User: What is the target, and where on it is the site?

Advisor: It is a type II toxin-antitoxin system toxin of the RelE/ParE family, from Planctomycetota. The site is largely helical, with a neighbouring strand near the N-terminus. The structures and binding outcomes here all come from prediction, and none is measured.

User: The target sequence is: MRFHVRTLSRADRDVHGILSYIAEHSKEGATAWARAYDNALARLEKSADSFPFAIENEYVDFEVREILFKTRRGLVYRALFTIRETTVYVLHVRGPGQNLLDENELRRPK

The starting nanobody is: QVQLVESGGGSVQAGGSLRLSCAASGNTDNLNNMGWFRQAPGKEREGVAALITIIGDTYYADSVKGRFTVSLDNAKNTVYLQMNSLKPEDTALYYCAAGHELRLGKFDDPEEWKYWGQGTQVTVSA

Predicted structure:
């Protein structure tokens, strides 16, 4: 493991909301989503610095990267993260069709 | 802040059953996981069982699979651990835990859990 991954409170609220929404319609879909998310975090633990910069990087004063993940049934989600030394901070988790974040929405982790 | 209060510990003969309860209070919104750890004297704290609060998926240590069941009463913000077919090896101080981070593959890692109870003793005699 090259990185320790931490999810910040906004990302945790995003995950809670996404899981709640999916579970209203499909418990199996929510389970699949949770596994896809956990697998994405595990990929960050191995190689977070190999993932591309997010386009939001043009609007903020710190380095922001993204990882895309999906379930087999097809909707793509994105997690926004930054790296400090050997720690990855997951800042936001965004669903399909959500707008890009701007500097008022993305904040450097403390 | 989240406060966790365990109850239901006690003494029982091998083969018996106990049910632990853990009431959560405070800012319990956005808790994504709740679960149970245990610590025997001279041993490290180990994960026993966990669940994802919204979807109810459960995870168990191999040593308790088939004997223990974790469940959640959302209306009471209370997680339970039903322990059946108890063995002397199950003797330990049992802790309730809760957290905001969803980390399925790390449910047994104490560092992934933010809130802890004071513990309730379970003693299983031969």
């Amino acid at each position: 493991m090259r990185f320790h991954v931490r999810t910040l409170s906004r990302a945790d609220r995003d995950v809670h909301g996404i899981l709640s929404y999916i579970a209203e319609h499909s418990k199996e879909g929510a389970t699949a989503w949770a596994r896809a998310y956990d697998n994405a975090l595990a990929r960050l633990e191995k190689s977070a610095d190999s993932f591309p910069f997010a386009i939001e990087n043009e609007y903020v004063d710190f380095e922001v990267r993204e990882i895309l993940f999906k379930t087999r049934r097809g909707l793509v989600y994105r997690a926004l993260f930054t790296i400090r030394e050997t720690t990855v901070y997951v800042l936001h988790v965004r669903g399909p069709g959500q707008n890009l974040l701007d500097e008022n929405e993305l904040r450097r982790p403390k | 802040q989240v406060q966790l209060v365990e109850s239901g510990g006690g003494s029982v003969q091998a083969g018996g059953s106990l049910r632990l309860s853990c009431a959560a209070s405070g800012n319990t919104d956005n808790l994504n996981n709740m679960g149970w750890f245990r610590q025997a004297p001279g041993k490290e704290r180990e994960g026993v069982a966990a669940l994802i609060t919204i979807i109810g998926d459960t995870y168990y240590a191999d040593s308790v699979k088939g004997r223990f069941t974790v469940s959640l009463d959302n209306a009471k913000n209370t997680v339970y651990l039903q322990m059946n077919s108890l063995k002397p090896e199950d003797t330990a101080l049992y802790y309730c835990a809760a957290g905001h981070e969803l980390r399925l593959g790390k449910f047994d890692d104490p560092e992934e859990w933010k809130y802890w109870g004071q513990g309730t003793q379970v003693t299983v005699s031969a």

How do they meet?

Advisor: Numbering runs sequentially along each chain, without an antibody scheme. The nanobody's CDR1 lies by target R13 and H16, and CDR2 by H16, L19, K27, A30 and T31. CDR3 reaches from target strand residue T7 across the helices to D38 and E45. Each candidate edits the parent sequence, the best nanobody so far, and is compared with it.

User: What is the expected binding outcome of H100N?

Advisor: Probably improved binding, so the edit is carried forward. This CDR3 position rests against target D12 as either histidine or asparagine, while the adjacent E101 gains contact with target R6. The smaller polar side chain may let the loop settle closer to the strand.

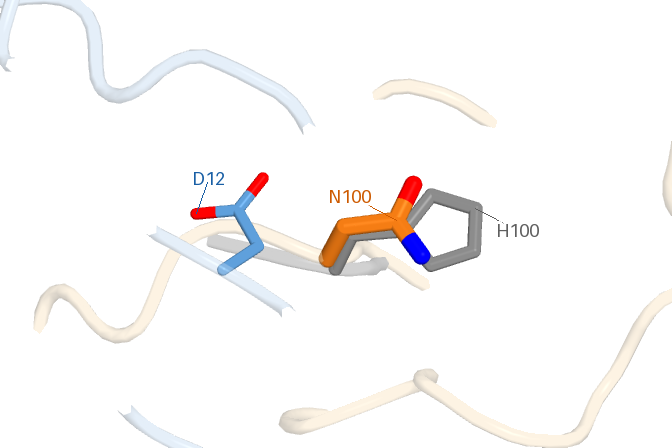
H100N beside target D12, with the old side chain gray, the new one orange and target residues blue. In every panel, a dashed line is a polar contact in that particular model; a bond that most other predictions lack is treated as absent in the text.

User: Which direction does affinity move with I54V and L102E?

Advisor: Sharply downward in the prediction, with no reliable pose. In the parent sequence, CDR2's I54 lies against target H16, L19 and S20, and CDR3's L102 against V15, A34 and Y37. Valine shortens one hydrophobic contact and glutamate puts charge into the other, so either could be responsible.

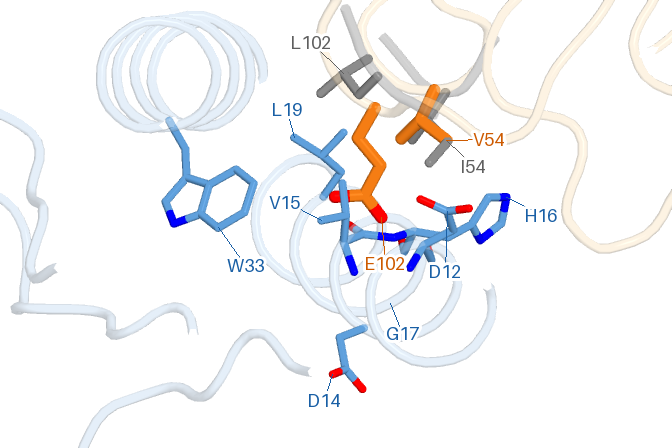
I54V and L102E laid onto the parent's pose, near target V15, H16 and L19.

User: I54H with E101Y: good idea or bad idea for binding?

Advisor: Bad idea; predicted binding drops steeply, and the candidate cannot be placed with confidence. Histidine makes position 54 more polar. Tyrosine removes the carboxylate of E101, a residue that pairs with target R6 and hydrogen-bonds to T7. Their effects cannot be separated.

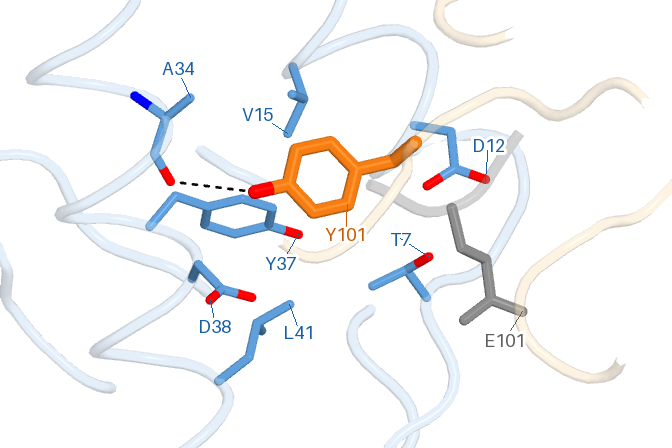
E101Y with target T7, D12, V15 and Y37.

User: Is the candidate with R103G and L104I a tighter or a looser binder?

Advisor: Much looser, as modelled, with no dependable pose. In the parent's CDR3, R103 forms a salt bridge with target E45, lies on L41 and hydrogen-bonds to the V5 backbone. L104 covers target A34, R35 and D38. Losing the whole arginine side chain is the more drastic change, though neither edit is isolated.

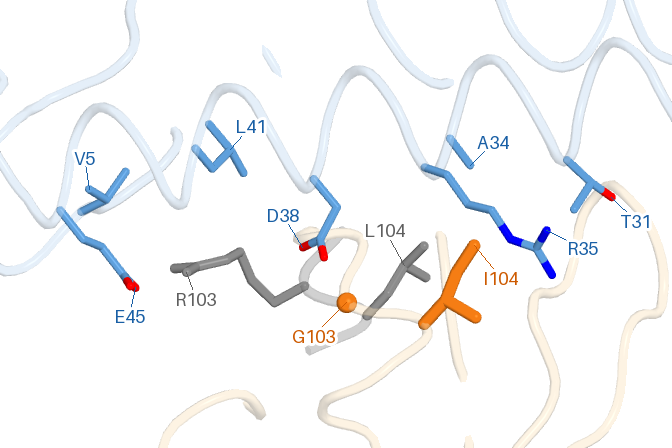
R103G and L104I with target A34, R35, D38, L41 and E45.

User: How does I55R change affinity?

Advisor: It probably lowers it greatly, and the pose becomes uncertain. I55 in CDR2 sits against target A30 and T31. A long, charged arginine plausibly suits that small patch poorly, especially with target K27 nearby.

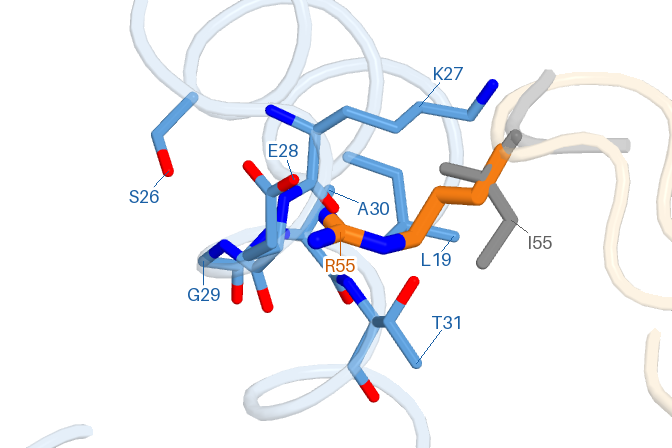
I55R laid onto the parent's pose, near target K27, A30 and T31.

User: What is the expected outcome of D57F?

Advisor: Probably diminished binding. D57 in CDR2 touches and hydrogen-bonds to target T31, whereas phenylalanine cannot make that bond and only grazes target R35. Nanobody N32 also loses contact with target H16, and E101 its hydrogen bonds to T7, suggesting a disturbance across the interface.

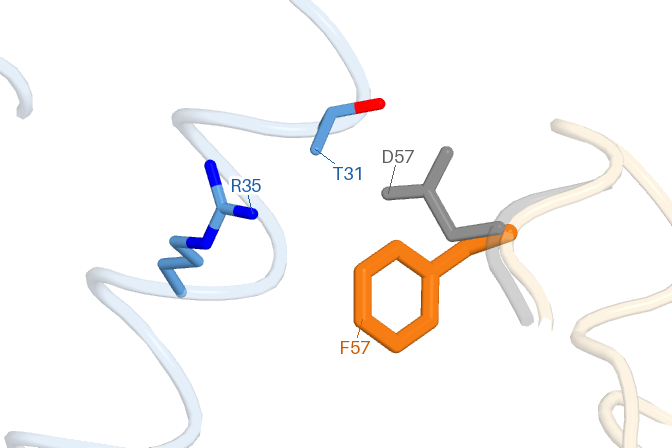
D57F with target T31 and R35.

User: Which way does affinity move with E112I?

Advisor: Upward, by prediction, so it joins H100N in the parent sequence. E112 in CDR3 only brushes target H4 and V5, and isoleucine makes no lasting contact. Its neighbour E111, however, gains a hydrogen bond to target H4. The benefit may be indirect, with one fewer negative charge letting E111 sit better.

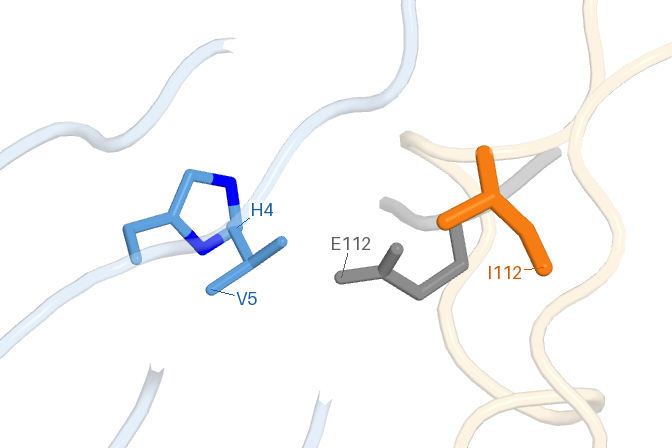
E112I with target H4 and V5.

User: Is I55L a good idea or a bad one?

Advisor: Neither, really. Predicted binding holds about steady, and I55 stays. Leucine keeps the contact with target A30 but gives up T31 and a backbone hydrogen bond to K27; nanobody D57 also rests less on T31. A similarly sized hydrophobic residue seems sufficient here, unlike arginine.

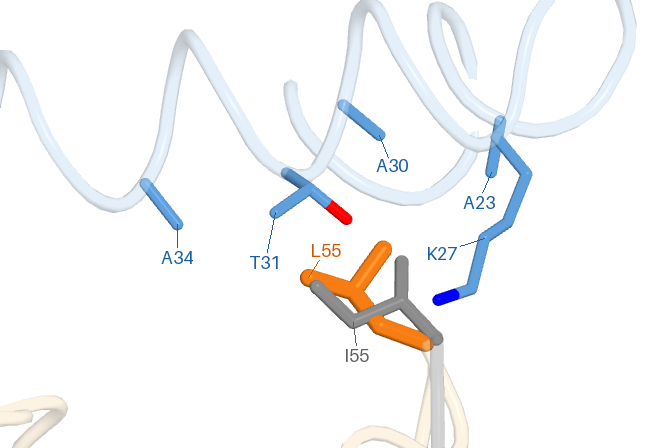
I55L with target K27, A30 and T31.

User: Do D57H and E101Q make a tighter or a looser binder?

Advisor: Looser, in the model. Histidine loses D57's salt bridge to target K27 and its hold on T31. Glutamine still touches target T7 and bonds to the V5 backbone, but lacks E101's salt bridge to R6 and hydrogen bonds to T7. Nanobody G105 also loses its backbone bond to target D38. Either missing negative charge could matter.

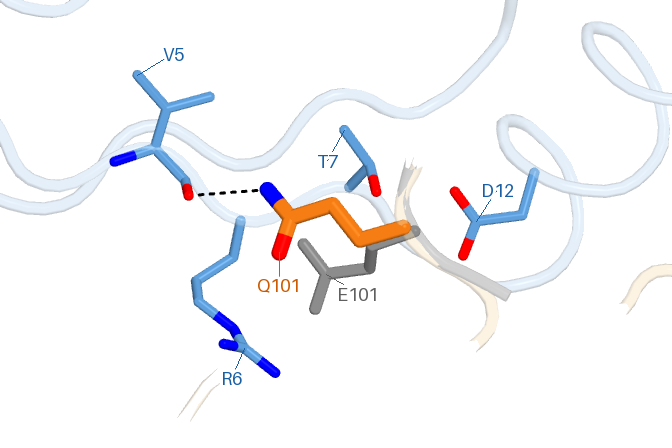
E101Q with target V5, R6 and T7.

User: How do I54F and D57G change affinity?

Advisor: They probably lower it a great deal. Phenylalanine touches target H16 and L19 as isoleucine does, but glycine abandons K27 and T31. Nanobody I55 and L102 gain contacts, while CDR1's D29 and N32 lose their hold on target H16, and N32 on D12. The ring may crowd CDR1, or the missing aspartate may loosen the fit.

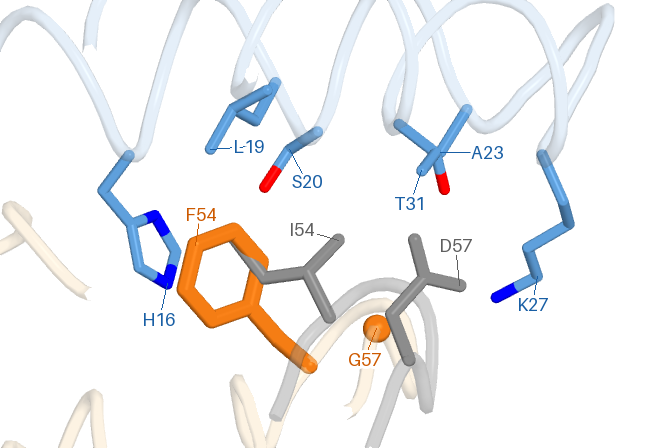
I54F and D57G with target H16, L19, K27 and T31.

User: What outcome is expected for N100P?

Advisor: Probably unchanged binding, so N100 stays. Proline rests against target D12 just as asparagine does. With both compact residues faring alike, size may count for more here than side-chain hydrogen bonding.

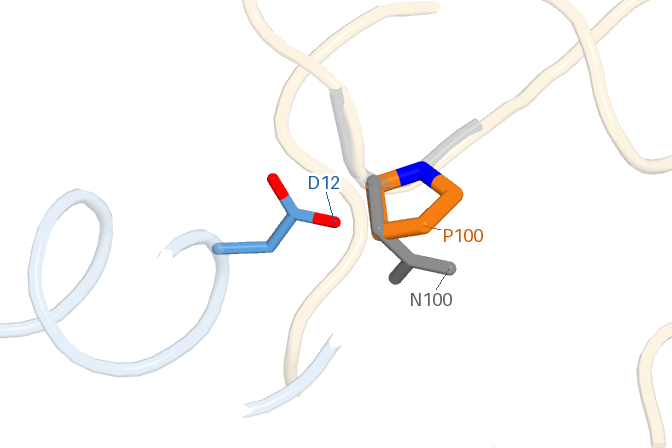
N100P beside target D12.

User: Where does affinity go with L102I and L104I?

Advisor: Upward, according to the prediction, and both edits enter the parent sequence. I104 keeps leucine's contacts with target A34, R35 and D38, including the backbone hydrogen bond to D38. I102 trades firm contact with target V15, A34 and Y37 for light touches on V15, L19, Y37, D38 and L41.

Elsewhere, nanobody N32 now hydrogen-bonds to target H16 and E111 lies against R6, though D29 releases H16 and I55 leaves T31. Branching nearer the backbone may reshape CDR3 favorably, but neither edit can claim the credit alone. L104I's presence here does point to R103G as the likelier problem earlier.

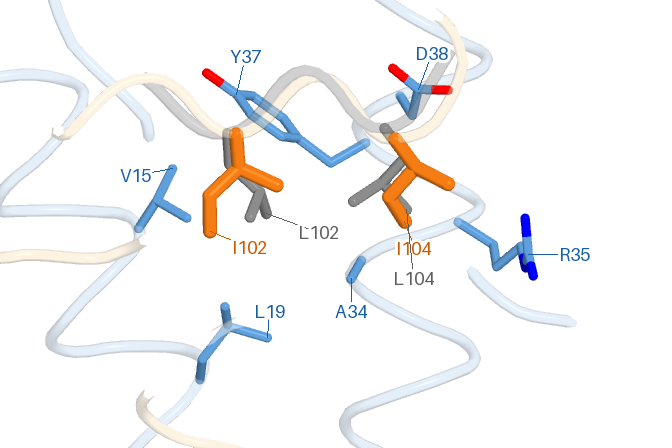
L102I and L104I with target V15, L19, A34, R35, Y37 and D38.

User: D57N with R103L: good or bad for binding?

Advisor: Bad; computed binding falls sharply and no trustworthy pose emerges. Leucine cannot reproduce R103's salt bridges to target D38 and E45, and asparagine removes the charge from D57, which bonds to target T31. Arginine looks well suited to that acidic patch, although the paired edit leaves its share uncertain.

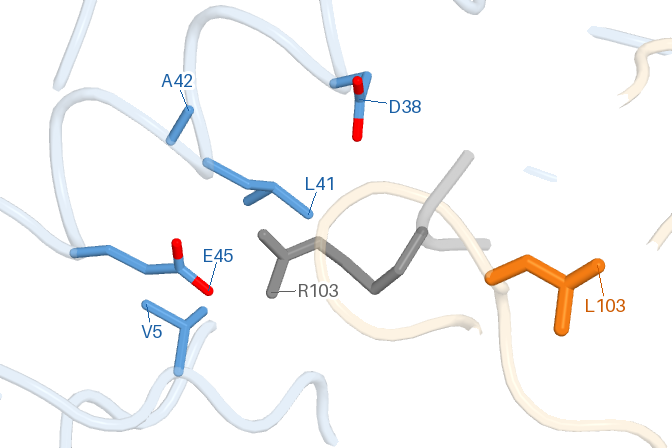
R103L with target D38, L41 and E45.

User: Is the D57Y candidate tighter or looser?

Advisor: Far looser, as predicted. Tyrosine touches target T31 and R35, swapping the hydrogen bond to T31 for one to R35. Meanwhile nanobody I54 leaves target S20, I104 leaves A34, and E101 loses a bond to T7. As with phenylalanine, a bulky ring here appears to unsettle contacts elsewhere.

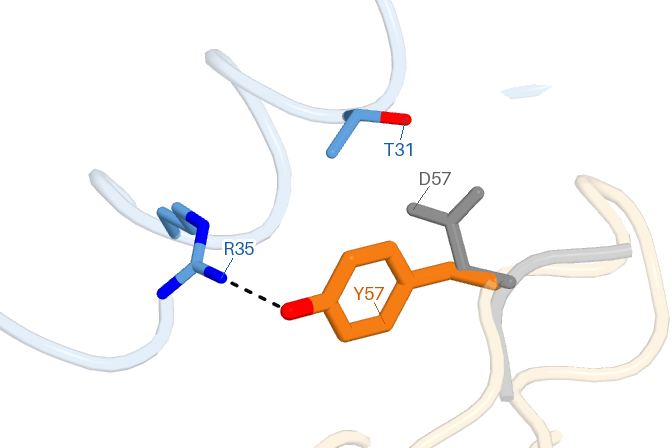
D57Y with target T31 and R35.

User: What do N32L and I55L do to affinity?

Advisor: They probably lower it. L55 keeps the contact with target A30. In CDR1, L32 lies against target V15 and H16 but forfeits asparagine's hydrogen bonds to H16 and the D12 backbone. Despite gains at nanobody D29 and I102, K106 loses target M1 and E111 loses R6. Since I55L alone is about neutral in an earlier parent, N32L is the likelier cause.

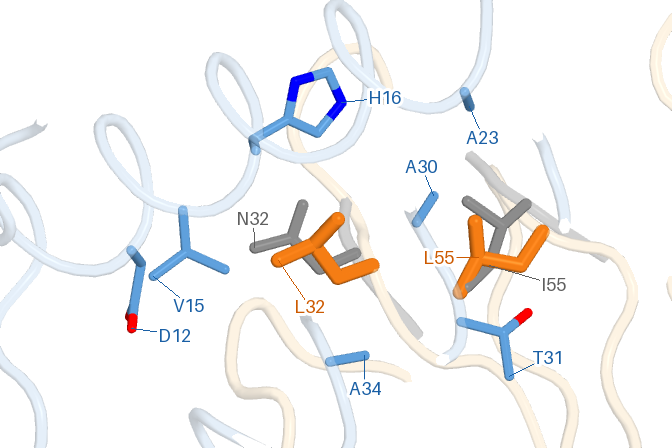
N32L and I55L with target D12, V15, H16 and A30.

User: What is the expected binding outcome of I102F?

Advisor: Probably diminished binding. The ring presses on target V15, L19, A34 and Y37, where isoleucine makes only light contact. Nanobody D29 and E101 gain contacts, but I54 loses target S20, I104 loses R35, and E101 loses a hydrogen bond to T7. Filling this hydrophobic patch more fully may displace the surrounding residues.

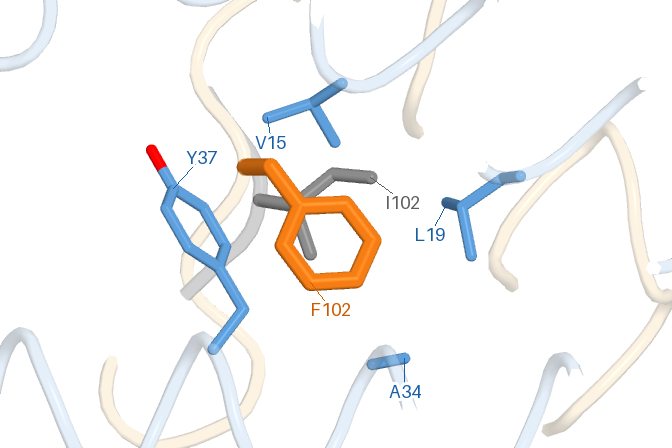
I102F with target V15, L19, A34 and Y37.

User: Which direction does affinity take with N32L and G105F?

Advisor: Downward, in the model. L32 again exchanges hydrogen bonds for nonpolar contact with target V15 and H16. F105 in CDR3 keeps glycine's backbone bond to target D38 and adds contact there. Despite some other gains, nanobody E101, K106 and E111 lose contacts with target T7, M1 and R6, respectively. The shared N32L is suspect, leaving G105F's own effect unclear.

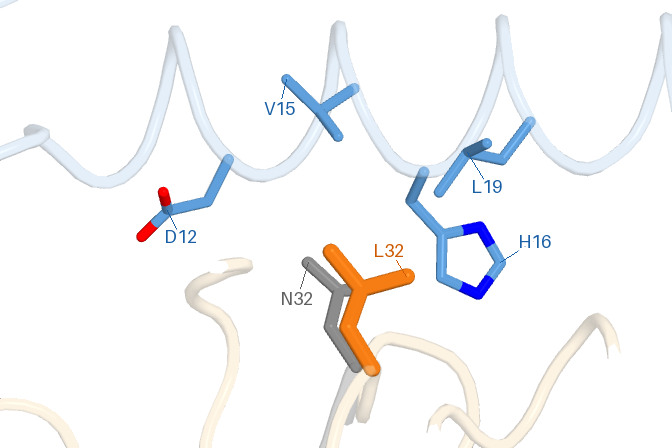
N32L with target D12, V15, H16 and L19.

User: Is E101L a good idea or a bad idea?

Advisor: A bad one; predicted affinity drops. Leucine touches target T7 but cannot make glutamate's hydrogen bonds to it or the salt bridge to R6. Nanobody E111 also loses R6, and gains at D29 and I55 apparently do not compensate. This strand seems to favor an acidic partner, consistent with the glutamine and tyrosine candidates.

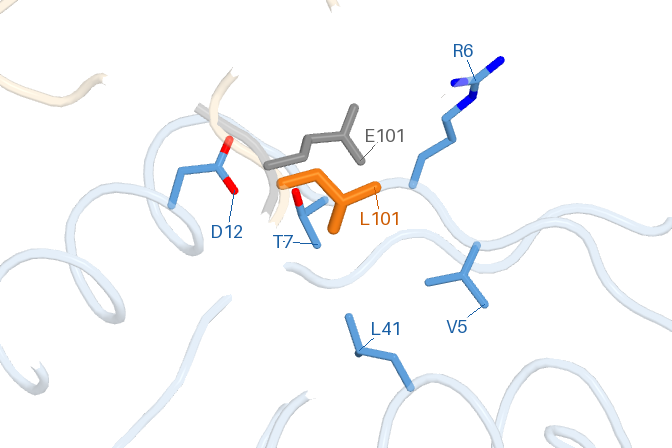
E101L with target V5, R6 and T7.

User: Which design is best overall?

Advisor: The one carrying H100N, L102I, L104I and E112I. It is predicted to bind far better than the start, with a confidently modelled interface.

Its sequence is: QVQLVESGGGSVQAGGSLRLSCAASGNTDNLNNMGWFRQAPGKEREGVAALITIIGDTYYADSVKGRFTVSLDNAKNTVYLQMNSLKPEDTALYYCAAGNEIRIGKFDDPEIWKYWGQGTQVTVSA

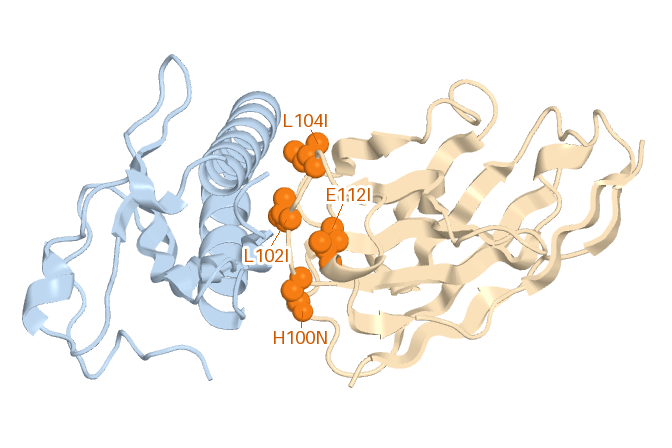
The final complex, with the target pale blue, the nanobody pale orange and the side chains that differ from the start as orange spheres.

User: What does this target want from a binder?

Advisor: The predictions favor matched charges around a hydrophobic centre of moderate bulk. In CDR3, that means acidic E101 for target R6 and T7, acidic E111 for H4 and R6, basic R103 for D38 and E45, and K106 for E45. Isoleucines at 102 and 104 suit the helical face, while the backbone at 104 and 105 bonds to target D38. Position 100 does well with compact asparagine or proline, and 112 with isoleucine rather than glutamate.

In the other loops, the predictions favor polar N32 for target D12 and H16, I54 against H16, L19 and S20, isoleucine or leucine at 55 against A30, and small, acidic D57 at T31. They disfavor aromatic rings at 57 and 102, arginine at 55 and leucine at 101. Replacing N32, I54 or R103, or putting charge at 102, also looks risky, though that evidence comes only from paired edits.